# A two-helix minibinder against an Enterobacterales morphogenetic protein

The target is a morphogenetic protein from Enterobacterales, and the sequence shown may be only one domain of it. The binder is a 63-residue minibinder.

Target sequence: MKGEVKERGMIFNDEMVRAILGGNKTQTRRIVEEKFYGRAVAAELLAKHCPYGQPGDRIWVRETYRVHGKATDVATLVYRASVRNSWTEQTHRVPVEVCNKPVSEKWTPSIHMPRWASRILLEITDVRVERLRDMSEADAKAEGASPAMYKITPPEAVYRVGFGDIWRSIYGQDNWLSNPWVWVIEFKRIQE

Starting binder sequence: QDDIDDWTEPDAEQFANMMLEEMQEKSGGKLTIKQQRKLMSLFMNYVKERQKASKNKKKRGAL

Folding the sequences together gives this model.
Amino acid sequence: MKGEVKERGMIFNDEMVRAILGGNKTQTRRIVEEKFYGRAVAAELLAKHCPYGQPGDRIWVRETYRVHGKATDVATLVYRASVRNSWTEQTHRVPVEVCNKPVSEKWTPSIHMPRWASRILLEITDVRVERLRDMSEADAKAEGASPAMYKITPPEAVYRVGFGDIWRSIYGQDNWLSNPWVWVIEFKRIQE
Amino acid sequence: QDDIDDWTEPDAEQFANMMLEEMQEKSGGKLTIKQQRKLMSLFMNYVKERQKASKNKKKRGAL
Repeated sequence: MKGEVKERGMIFNDEMVRAILGGNKTQTRRIVEEKFYGRAVAAELLAKHCPYGQPGDRIWVRETYRVHGKATDVATLVYRASVRNSWTEQTHRVPVEVCNKPVSEKWTPSIHMPRWASRILLEITDVRVERLRDMSEADAKAEGASPAMYKITPPEAVYRVGFGDIWRSIYGQDNWLSNPWVWVIEFKRIQE
Repeated sequence: QDDIDDWTEPDAEQFANMMLEEMQEKSGGKLTIKQQRKLMSLFMNYVKERQKASKNKKKRGAL
């Protein structure tokens, strides 16, 4: 029990999955819900309560997928994040006996992805609590953001502005302006 | 520095976002959602009016 590595699923959209696979994304930010605000007197202490895990724990990536086909011994899965890549890169094979889903031409949403279908395993290397908009340019780049090319974008903030666009598309402008507390989870991709 | 006539709608939206962030900080984080939406609309209209005025001046000056 004590010392056991915990493994949890986390949802990433196609763009973020591509950023992880490309080596550009090594951080993810998730909103600290109000129920956590009374758990600690300081941000450093609050990080110990992160529901997604602690350094050394693992994250299995949940993403949109489908079962492409079943052979005698293997089932072949296809991932929406990788459909523009080579067949080798877009597919993953699992033993057919663990695949309890039928072949389908329809995409299965990430929230319904079982652990056996996941192809990406991450190891948590650090957990922090920060204000969302305190992120650095390096942090925004580590989130996998693309640089923003607006006429008014300061050259030193292109990644932070790009990240702001991503955040607004997911959580809305109201949330961005509120500058919420976030769990900052740093990770590296690992092999099984 | 930048020619506002060349701003696209995304450029104007980013300007308005930057202005809203300043106003939110100035207010100590106390802008309501309704106030935020009203200010967003005002900043977007400001850009539109500046673009309209800028194009009119260029037409008069191109005699």

Both the structures and the direction of every binding change described here are computed predictions, and no measurement has confirmed them.

## The site

The starting binder meets the target through an N-terminal loop and two helices. In the loop, binder Trp7 rests against target Lys151 and Ile152, and binder Asp6 also touches Lys151. At the start of helix 1, Pro10 lies against Tyr150, Asp11 hydrogen-bonds to the backbone of Lys151, and Gln14 contacts Tyr150, Ile152 and Val161. Further along, Asn17 meets Arg168 and Gln173, Met18 contacts Ile152, Leu20 contacts Leu177, and Glu21 forms salt bridges with Arg133 and Arg168 plus a hydrogen bond to Trp176. From helix 2, Ile33 contacts Asp174, Gln36 contacts Leu177, and Arg37 forms a salt bridge with Asp174.

The target surface is therefore mixed: a loop at Tyr150 to Ile152, a group of arginines, and a helical patch around Asp174 and Leu177. Each variant below is compared with the running best, which at first is the starting design.

## p.Asp11Glu/p.Gln14Gly

Q: Identify the impact of p.Asp11Glu/p.Gln14Gly on the predicted binding strength of this binder.

A: Predicted binding strength decreases, so the starting design remains the running best. Both positions are in helix 1 and face the target's loop: Asp11 hydrogen-bonds to the backbone of Lys151, and Gln14 touches Tyr150, Ile152 and Val161. The variant has no reliable modelled pose, so its new contacts can't be read. One likely factor is that glycine has no side chain to replace glutamine's contacts, but the two mutations are not separated.

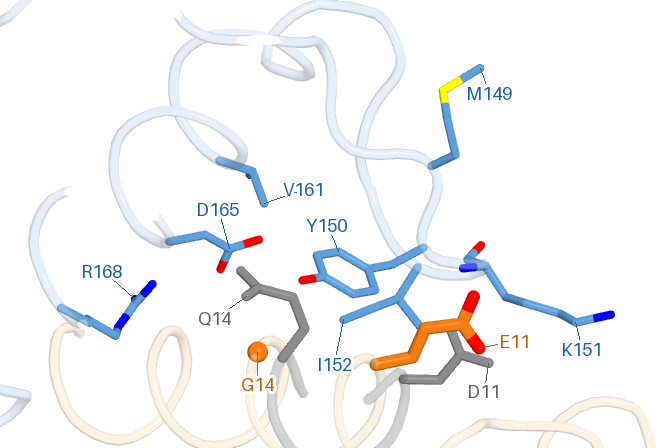
Close-up of p.Gln14Gly and p.Asp11Glu, the variant laid onto the earlier design's pose, with old side chains gray, new ones orange and target residues such as Tyr150, Lys151, Ile152 and Val161 blue. The close-ups each come from a single predicted structure, whose polar contacts are dashed; the description keeps to bonds found in a majority of the models.

## p.Asp2Pro/p.Asp11Thr

Q: If we introduced p.Asp2Pro/p.Asp11Thr, should we expect the binder to improve?

A: No, a decline is predicted, and neither mutation is kept. Asp2, in the N-terminal loop, has only marginal contact with Lys151 and Ile152, whereas Asp11 has the hydrogen bond to the Lys151 backbone. Threonine is polar but uncharged, so the loss of negative charge beside a lysine may contribute. Without a trustworthy pose for the variant, and with two mutations made together, that remains an inference.

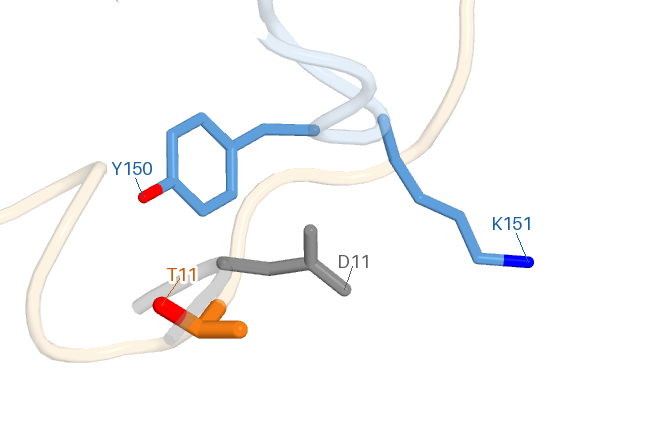
Close-up of p.Asp11Thr, the variant laid onto the earlier design's pose, with target residues Tyr150 and Lys151.

## p.Asp11Trp

Q: When comparing with the running best, could you kindly tell me if the p.Asp11Trp version has improved predicted binding to the target?

A: No, predicted binding has declined, and Asp11 stays. This variant tests the position alone. The aspartate both touches Lys151 and hydrogen-bonds to its backbone. Tryptophan is much larger and has no negative charge, so it probably can't stand in for a small acidic side chain here. The modelling gives no dependable view of where the new ring goes.

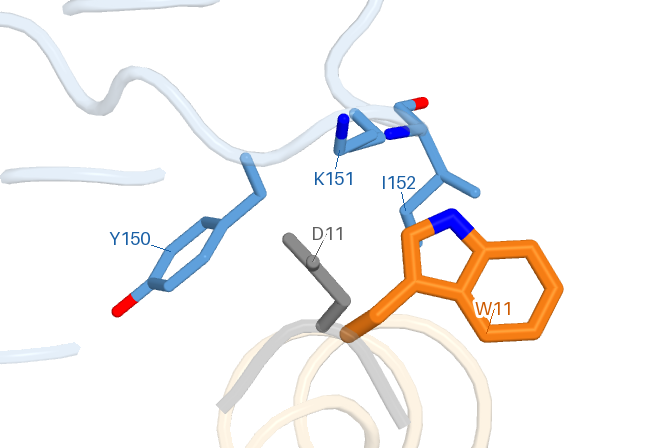
Close-up of p.Asp11Trp, the variant laid onto the earlier design's pose, with target residues Tyr150, Lys151 and Ile152.

## p.Arg37Lys

Q: Does p.Arg37Lys improve predicted binding, or is it a liability?

A: Neither; it's predicted to be neutral, and the running best keeps its arginine. Arg37 is in helix 2, where it forms a salt bridge with target Asp174. Lysine is also positively charged, which plausibly explains why the swap costs little. The variant's own pose is too uncertain to show whether the salt bridge is actually kept.

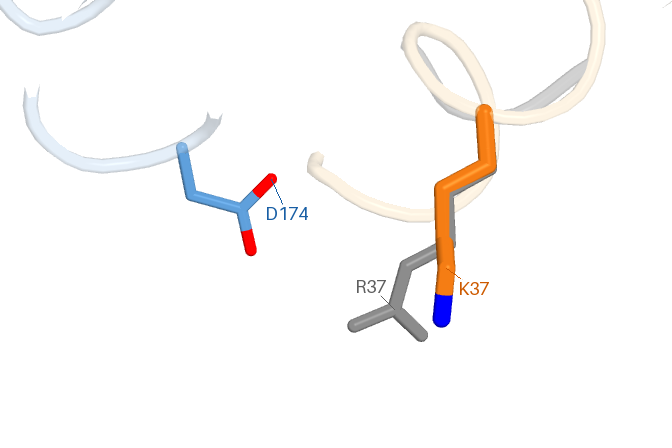
Close-up of p.Arg37Lys, the variant laid onto the earlier design's pose, with target residue Asp174.

## p.Phe15Met/p.Arg37Phe

Q: I'm deciding whether to order the p.Phe15Met/p.Arg37Phe variant of this binder. Is it predicted to bind the target better or worse than the running best?

A: Worse; predicted binding drops, and both original residues stay. Phe15, in helix 1, only grazes Ile152, while Arg37 has the salt bridge with Asp174. Phenylalanine is uncharged and can't form that salt bridge, which may well account for part of the loss. The contribution of p.Phe15Met can't be separated out, and the variant's contacts are not reliably modelled.

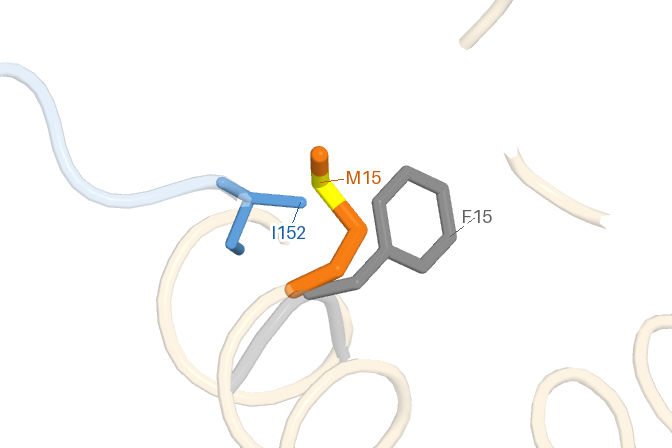
Close-up of p.Phe15Met with target residue Ile152.

## p.Phe15Leu/p.Glu21Leu

Q: Identify the impact of p.Phe15Leu/p.Glu21Leu on the predicted binding strength of this binder.

A: Predicted binding strength decreases, and the running best is unchanged. Glu21 is in helix 1 among the target's arginines, with salt bridges to Arg133 and Arg168 and a hydrogen bond to Trp176. Leucine is nonpolar and can make none of these, a probable source of the loss. Phe15, again, has only slight contact with Ile152. No confident placement exists for either leucine, and the mutations are tested only as a pair.

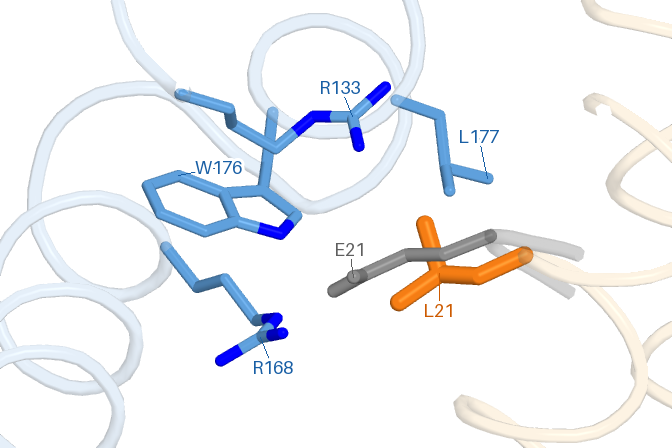
Close-up of p.Glu21Leu, the variant laid onto the earlier design's pose, with target residues Arg133, Arg168, Trp176 and Leu177.

## p.Leu20Val/p.Ile33Val

Q: If we introduced p.Leu20Val/p.Ile33Val, should we expect the binder to improve?

A: Yes, a large improvement is predicted, and both mutations carry forward into a new running best. Leu20 in helix 1 contacts Leu177; the shorter Val20 keeps only a trace of that contact. In helix 2, Ile33 touches Asp174 alone, whereas Val33 reaches Asp174, Leu177 and Ser178. Elsewhere, Met18 gains contact with Pro154 and Gln36 gains a hydrogen bond to the backbone of Leu177, while Glu21 loses its hydrogen bond to Trp176. The smaller side chains may let helix 2 settle more closely on the target, but the pair doesn't show which mutation matters more.

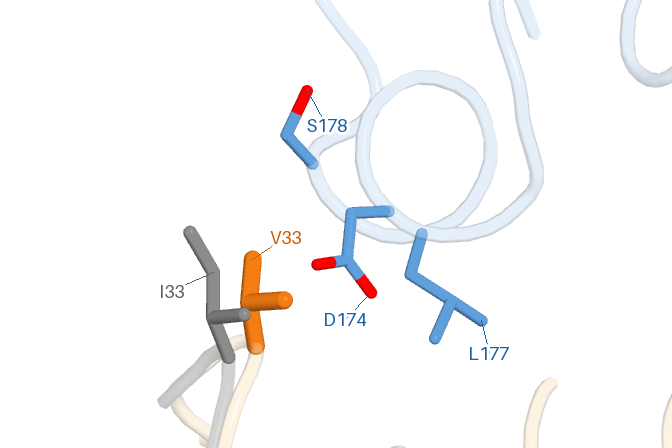
Close-up of p.Ile33Val, the old binder laid onto the new pose, with target residues Asp174, Leu177 and Ser178.

## p.Trp7Phe/p.Met40Gln

Q: When comparing with the running best, could you kindly tell me if the p.Trp7Phe/p.Met40Gln version has improved predicted binding to the target?

A: No, predicted binding has declined by a large margin, and neither mutation is kept. Trp7, in the loop, lies against Lys151 and Ile152; Met40, in helix 2, has only a fringe contact with Gln173. Phenylalanine is still aromatic but smaller, so it may cover less of the target's loop. The variant's pose is unreliable, and the share due to p.Met40Gln is unknown.

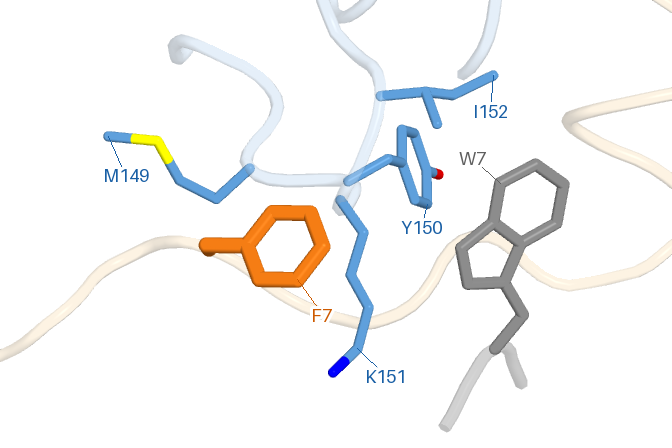
Close-up of p.Trp7Phe, the variant laid onto the earlier design's pose, with target residues Met149, Tyr150, Lys151 and Ile152.

## p.Asp2Asn/p.Gln24Asp

Q: Does p.Asp2Asn/p.Gln24Asp improve predicted binding, or is it a liability?

A: It is predicted to improve binding, so both mutations join the running best. Gln24, in helix 1, just brushes Arg133, and Asp24 turns that into a salt bridge. A negative charge facing an arginine is a plausible reason for the gain. At the loop, residue 2 shifts from a faint contact with Lys151 to a faint one with Ile152. Asn17 also gains a hydrogen bond to Arg168, and Glu21 gains contact with Arg133 and a hydrogen bond to Trp176. The two mutations are not tested separately.

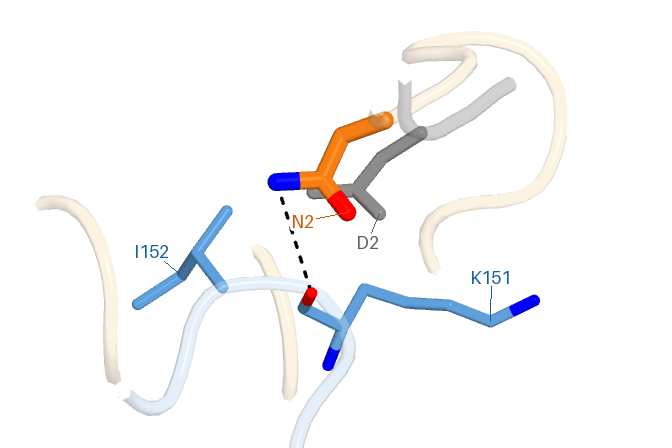
Close-up of p.Asp2Asn with target residues Lys151 and Ile152.

## p.Asp11Ile/p.Gln36Thr

Q: I'm deciding whether to order the p.Asp11Ile/p.Gln36Thr variant of this binder. Is it predicted to bind the target better or worse than the running best?

A: Worse; predicted binding drops sharply, and the running best stands. Asp11 still has its hydrogen bond to the Lys151 backbone. Gln36, in helix 2, now hydrogen-bonds to Arg133 and to the backbone of Leu177, and touches Leu177 as well. Isoleucine can't hydrogen-bond through its side chain, and threonine is shorter than glutamine, so contacts at both ends of the interface are probably weakened. The modelled pose is not firm enough to confirm this or to divide the loss.

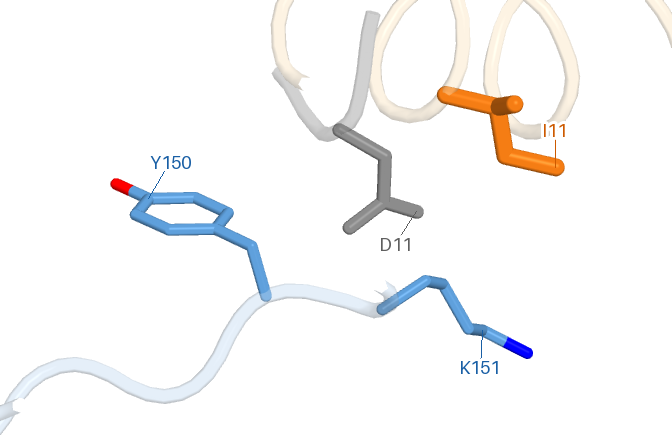
Close-up of p.Asp11Ile, the variant laid onto the earlier design's pose, with target residues Tyr150 and Lys151.

## p.Asp11Glu/p.Gln14Arg

Q: Identify the impact of p.Asp11Glu/p.Gln14Arg on the predicted binding strength of this binder.

A: Predicted binding strength decreases greatly, and both mutations are dropped. Gln14 is neutral and contacts Tyr150, Ile152 and Val161. Arginine there is longer and positively charged, and may fit poorly near Lys151, which has the same charge. Glu11 keeps the acidic group of Asp11 but is longer. As no dependable pose emerges, the loss can't be assigned to either position.

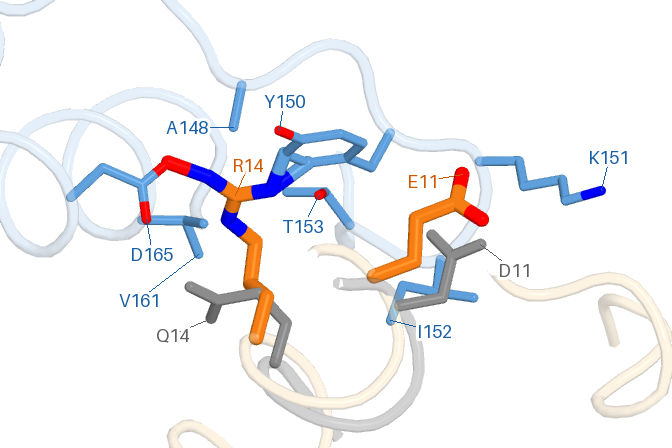
Close-up of p.Gln14Arg and p.Asp11Glu with target residues including Tyr150, Lys151, Ile152, Val161 and Asp165.

## p.Asp11Ser/p.Phe15Asn

Q: If we introduced p.Asp11Ser/p.Phe15Asn, should we expect the binder to improve?

A: No, a steep decline is predicted, and the running best keeps Asp11 and Phe15. In the running best, Phe15 rests against Ile152, a nonpolar contact that polar asparagine probably serves badly. Serine can hydrogen-bond but lacks aspartate's charge. Both changes could hurt, yet the variant's contacts are not resolved with confidence and the two are not tested apart.

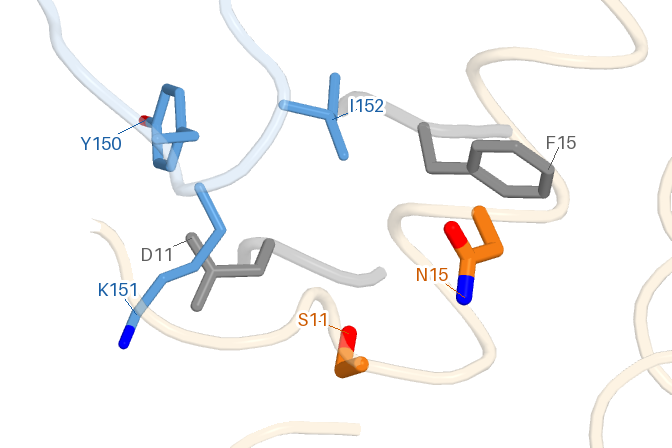
Close-up of p.Asp11Ser and p.Phe15Asn, the variant laid onto the earlier design's pose, with target residues Tyr150, Lys151 and Ile152.

## p.Asn2Leu/p.Asp11Gly

Q: When comparing with the running best, could you kindly tell me if the p.Asn2Leu/p.Asp11Gly version has improved predicted binding to the target?

A: No, predicted binding is much weaker, and neither mutation is retained. Glycine has no side chain, so it can't supply the hydrogen bond that Asp11 makes to the Lys151 backbone, a likely contributor to the loss. Asn2 has only a slight contact with Ile152, and the effect of leucine there remains hidden behind the second mutation and an uncertain pose.

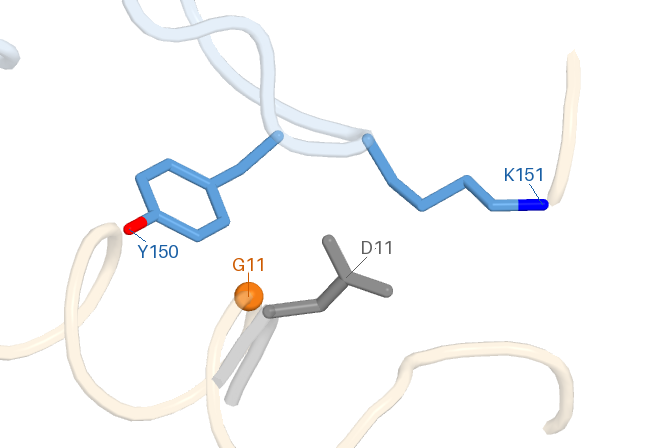
Close-up of p.Asp11Gly, the variant laid onto the earlier design's pose, with target residues Tyr150 and Lys151.

## p.Asn2Trp/p.Gln36Ile

Q: Does p.Asn2Trp/p.Gln36Ile improve predicted binding, or is it a liability?

A: It's predicted to be a serious liability, and the running best is unchanged. Gln36 hydrogen-bonds to Arg133 and to the Leu177 backbone while also touching Leu177. Isoleucine could offer nonpolar contact but no side-chain hydrogen bond, which may be part of the problem. Tryptophan at position 2 is a large change at the edge of the interface. The pose is not reliable, so the blame stays shared.

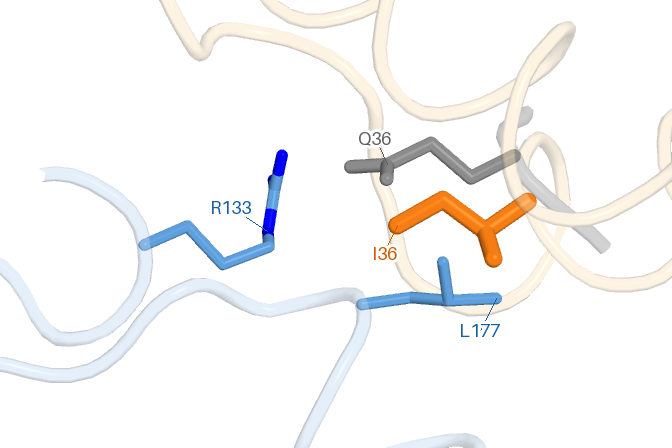
Close-up of p.Gln36Ile with target residues Arg133 and Leu177.

## p.Asn17Leu

Q: I'm deciding whether to order the p.Asn17Leu variant of this binder. Is it predicted to bind the target better or worse than the running best?

A: Better; predicted binding improves, and p.Asn17Leu carries forward. Asn17, in the middle of helix 1, hydrogen-bonds to Arg168 and Gln173. Leu17 gives up both bonds and lies against Arg168 instead. Gln14 also loses its contact with Val161, and Gln36 its hydrogen bond to Arg133. On contacts alone this looks like a loss, so they don't explain the gain. Leucine's greater nonpolar surface may help, but that is only an inference.

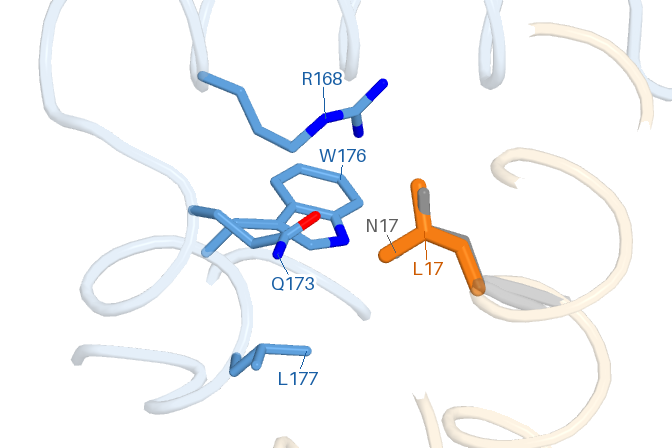
Close-up of p.Asn17Leu with target residues Arg168, Gln173, Trp176 and Leu177.

## p.Met40Tyr/p.Leu63Gln

Q: Identify the impact of p.Met40Tyr/p.Leu63Gln on the predicted binding strength of this binder.

A: Predicted binding strength decreases by a wide margin, and both mutations are rejected. Tyr40, in helix 2, makes fuller contact with Gln173 than Met40 does, and Leu17 gains contact with Gln173 too. Against that, Val33 loses Leu177. Residue 63, at the C-terminal end, has no steady contact with the target before or after. These modest shifts don't explain so large a drop.

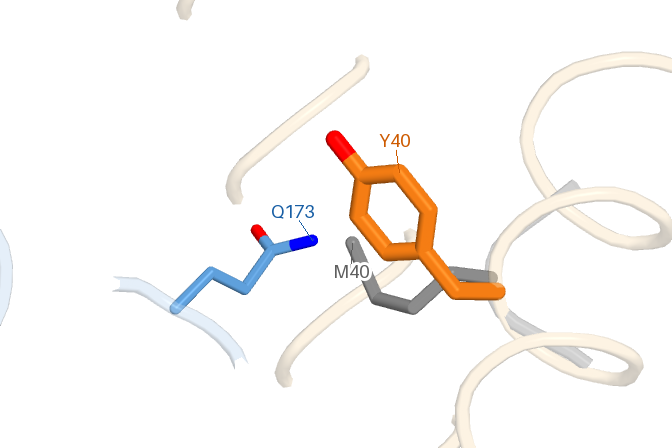
Close-up of p.Met40Tyr with target residue Gln173.

## p.Arg37Ala

Q: If we introduced p.Arg37Ala, should we expect the binder to improve?

A: No, a decline is predicted, and Arg37 stays. Here the position is tested alone with a side chain that is both small and uncharged. The salt bridge with Asp174 disappears, and Ala37 is left with only a glancing contact with Leu177. Losing the positive charge opposite an aspartate is the likely reason.

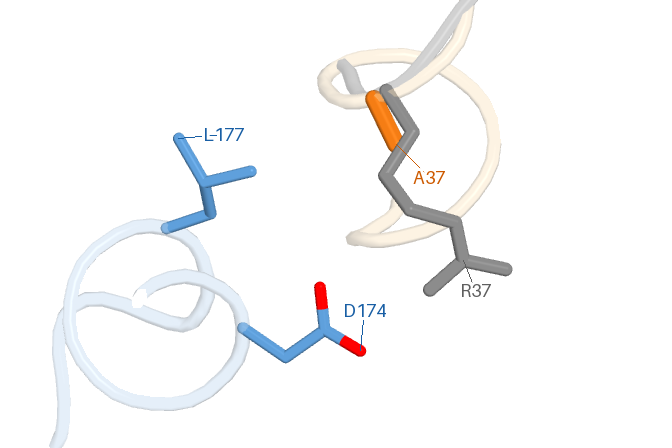
Close-up of p.Arg37Ala with target residues Asp174 and Leu177.

## p.Gln36Met

Q: When comparing with the running best, could you kindly tell me if the p.Gln36Met version has improved predicted binding to the target?

A: No, predicted binding is on a par, so the running best keeps Gln36. Met36 still rests against Leu177 but loses the hydrogen bond to that residue's backbone, and Val33 loses its contact with Leu177. Methionine is similar in length to glutamine and less polar, so nonpolar contact may offset the lost hydrogen bond.

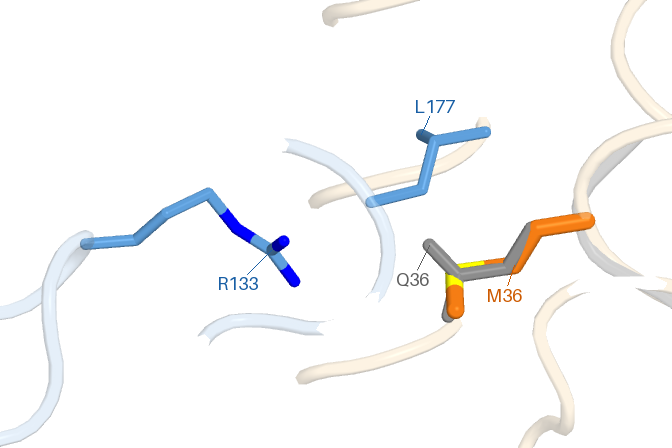
Close-up of p.Gln36Met with target residues Arg133 and Leu177.

## The overall best

The overall best is the p.Asn17Leu variant, which also carries p.Asp2Asn, p.Leu20Val, p.Gln24Asp and p.Ile33Val. It is predicted to bind far better than the starting design, with a confidently modelled interface.

Final binder sequence: QNDIDDWTEPDAEQFALMMVEEMDEKSGGKLTVKQQRKLMSLFMNYVKERQKASKNKKKRGAL

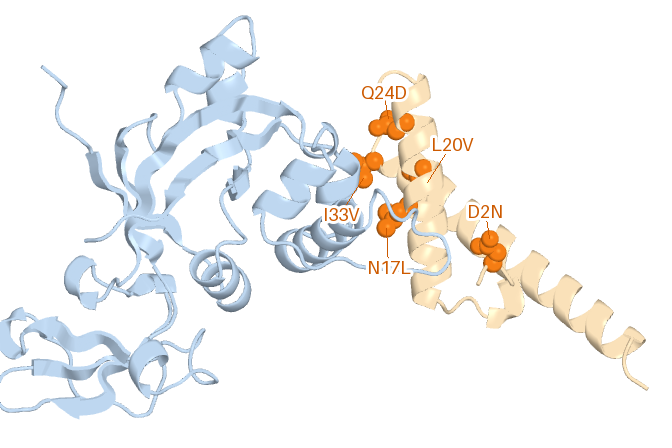
The whole final complex, with the target pale blue, the binder pale orange, and the side chains that differ from the start shown as orange spheres.

## What this target wants from a binder

At the target's Tyr150 to Ile152 loop, the predictions favor Trp7, Pro10 and a short acidic residue at position 11. All six replacements tried for Asp11 accompany a decline, including glutamate, which keeps the charge; only tryptophan is tested alone, so the case is strong but not complete. Gln14 is best left alone for now, as glycine and arginine both fare worse, though always alongside p.Asp11Glu. Phe15 and Trp7 also look worth keeping, with the same kind of doubt.

Facing the arginines, the predictions favor acidic side chains. In the final model Glu21 pairs with Arg160 and Asp24 with Arg133. Leucine at 21 goes with a loss and aspartate at 24 with a gain, each in a pair. Between them, position 17 favors leucine over asparagine, a result that comes from a single mutation.

On the Asp174 and Leu177 patch, position 37 needs a positive charge: lysine matches arginine, while alanine alone is worse. Position 33 appears to suit a compact nonpolar valine, although that gain is shared with p.Leu20Val. Position 36 tolerates methionine, so its hydrogen bond seems dispensable in the prediction; threonine and isoleucine there appear only in pairs that fall sharply.

What to avoid, then, is replacing Asp11 or removing the charge at 37. Changes at position 40 also call for caution, since both pairs that include one are predicted to be far worse, for reasons the contacts don't reveal.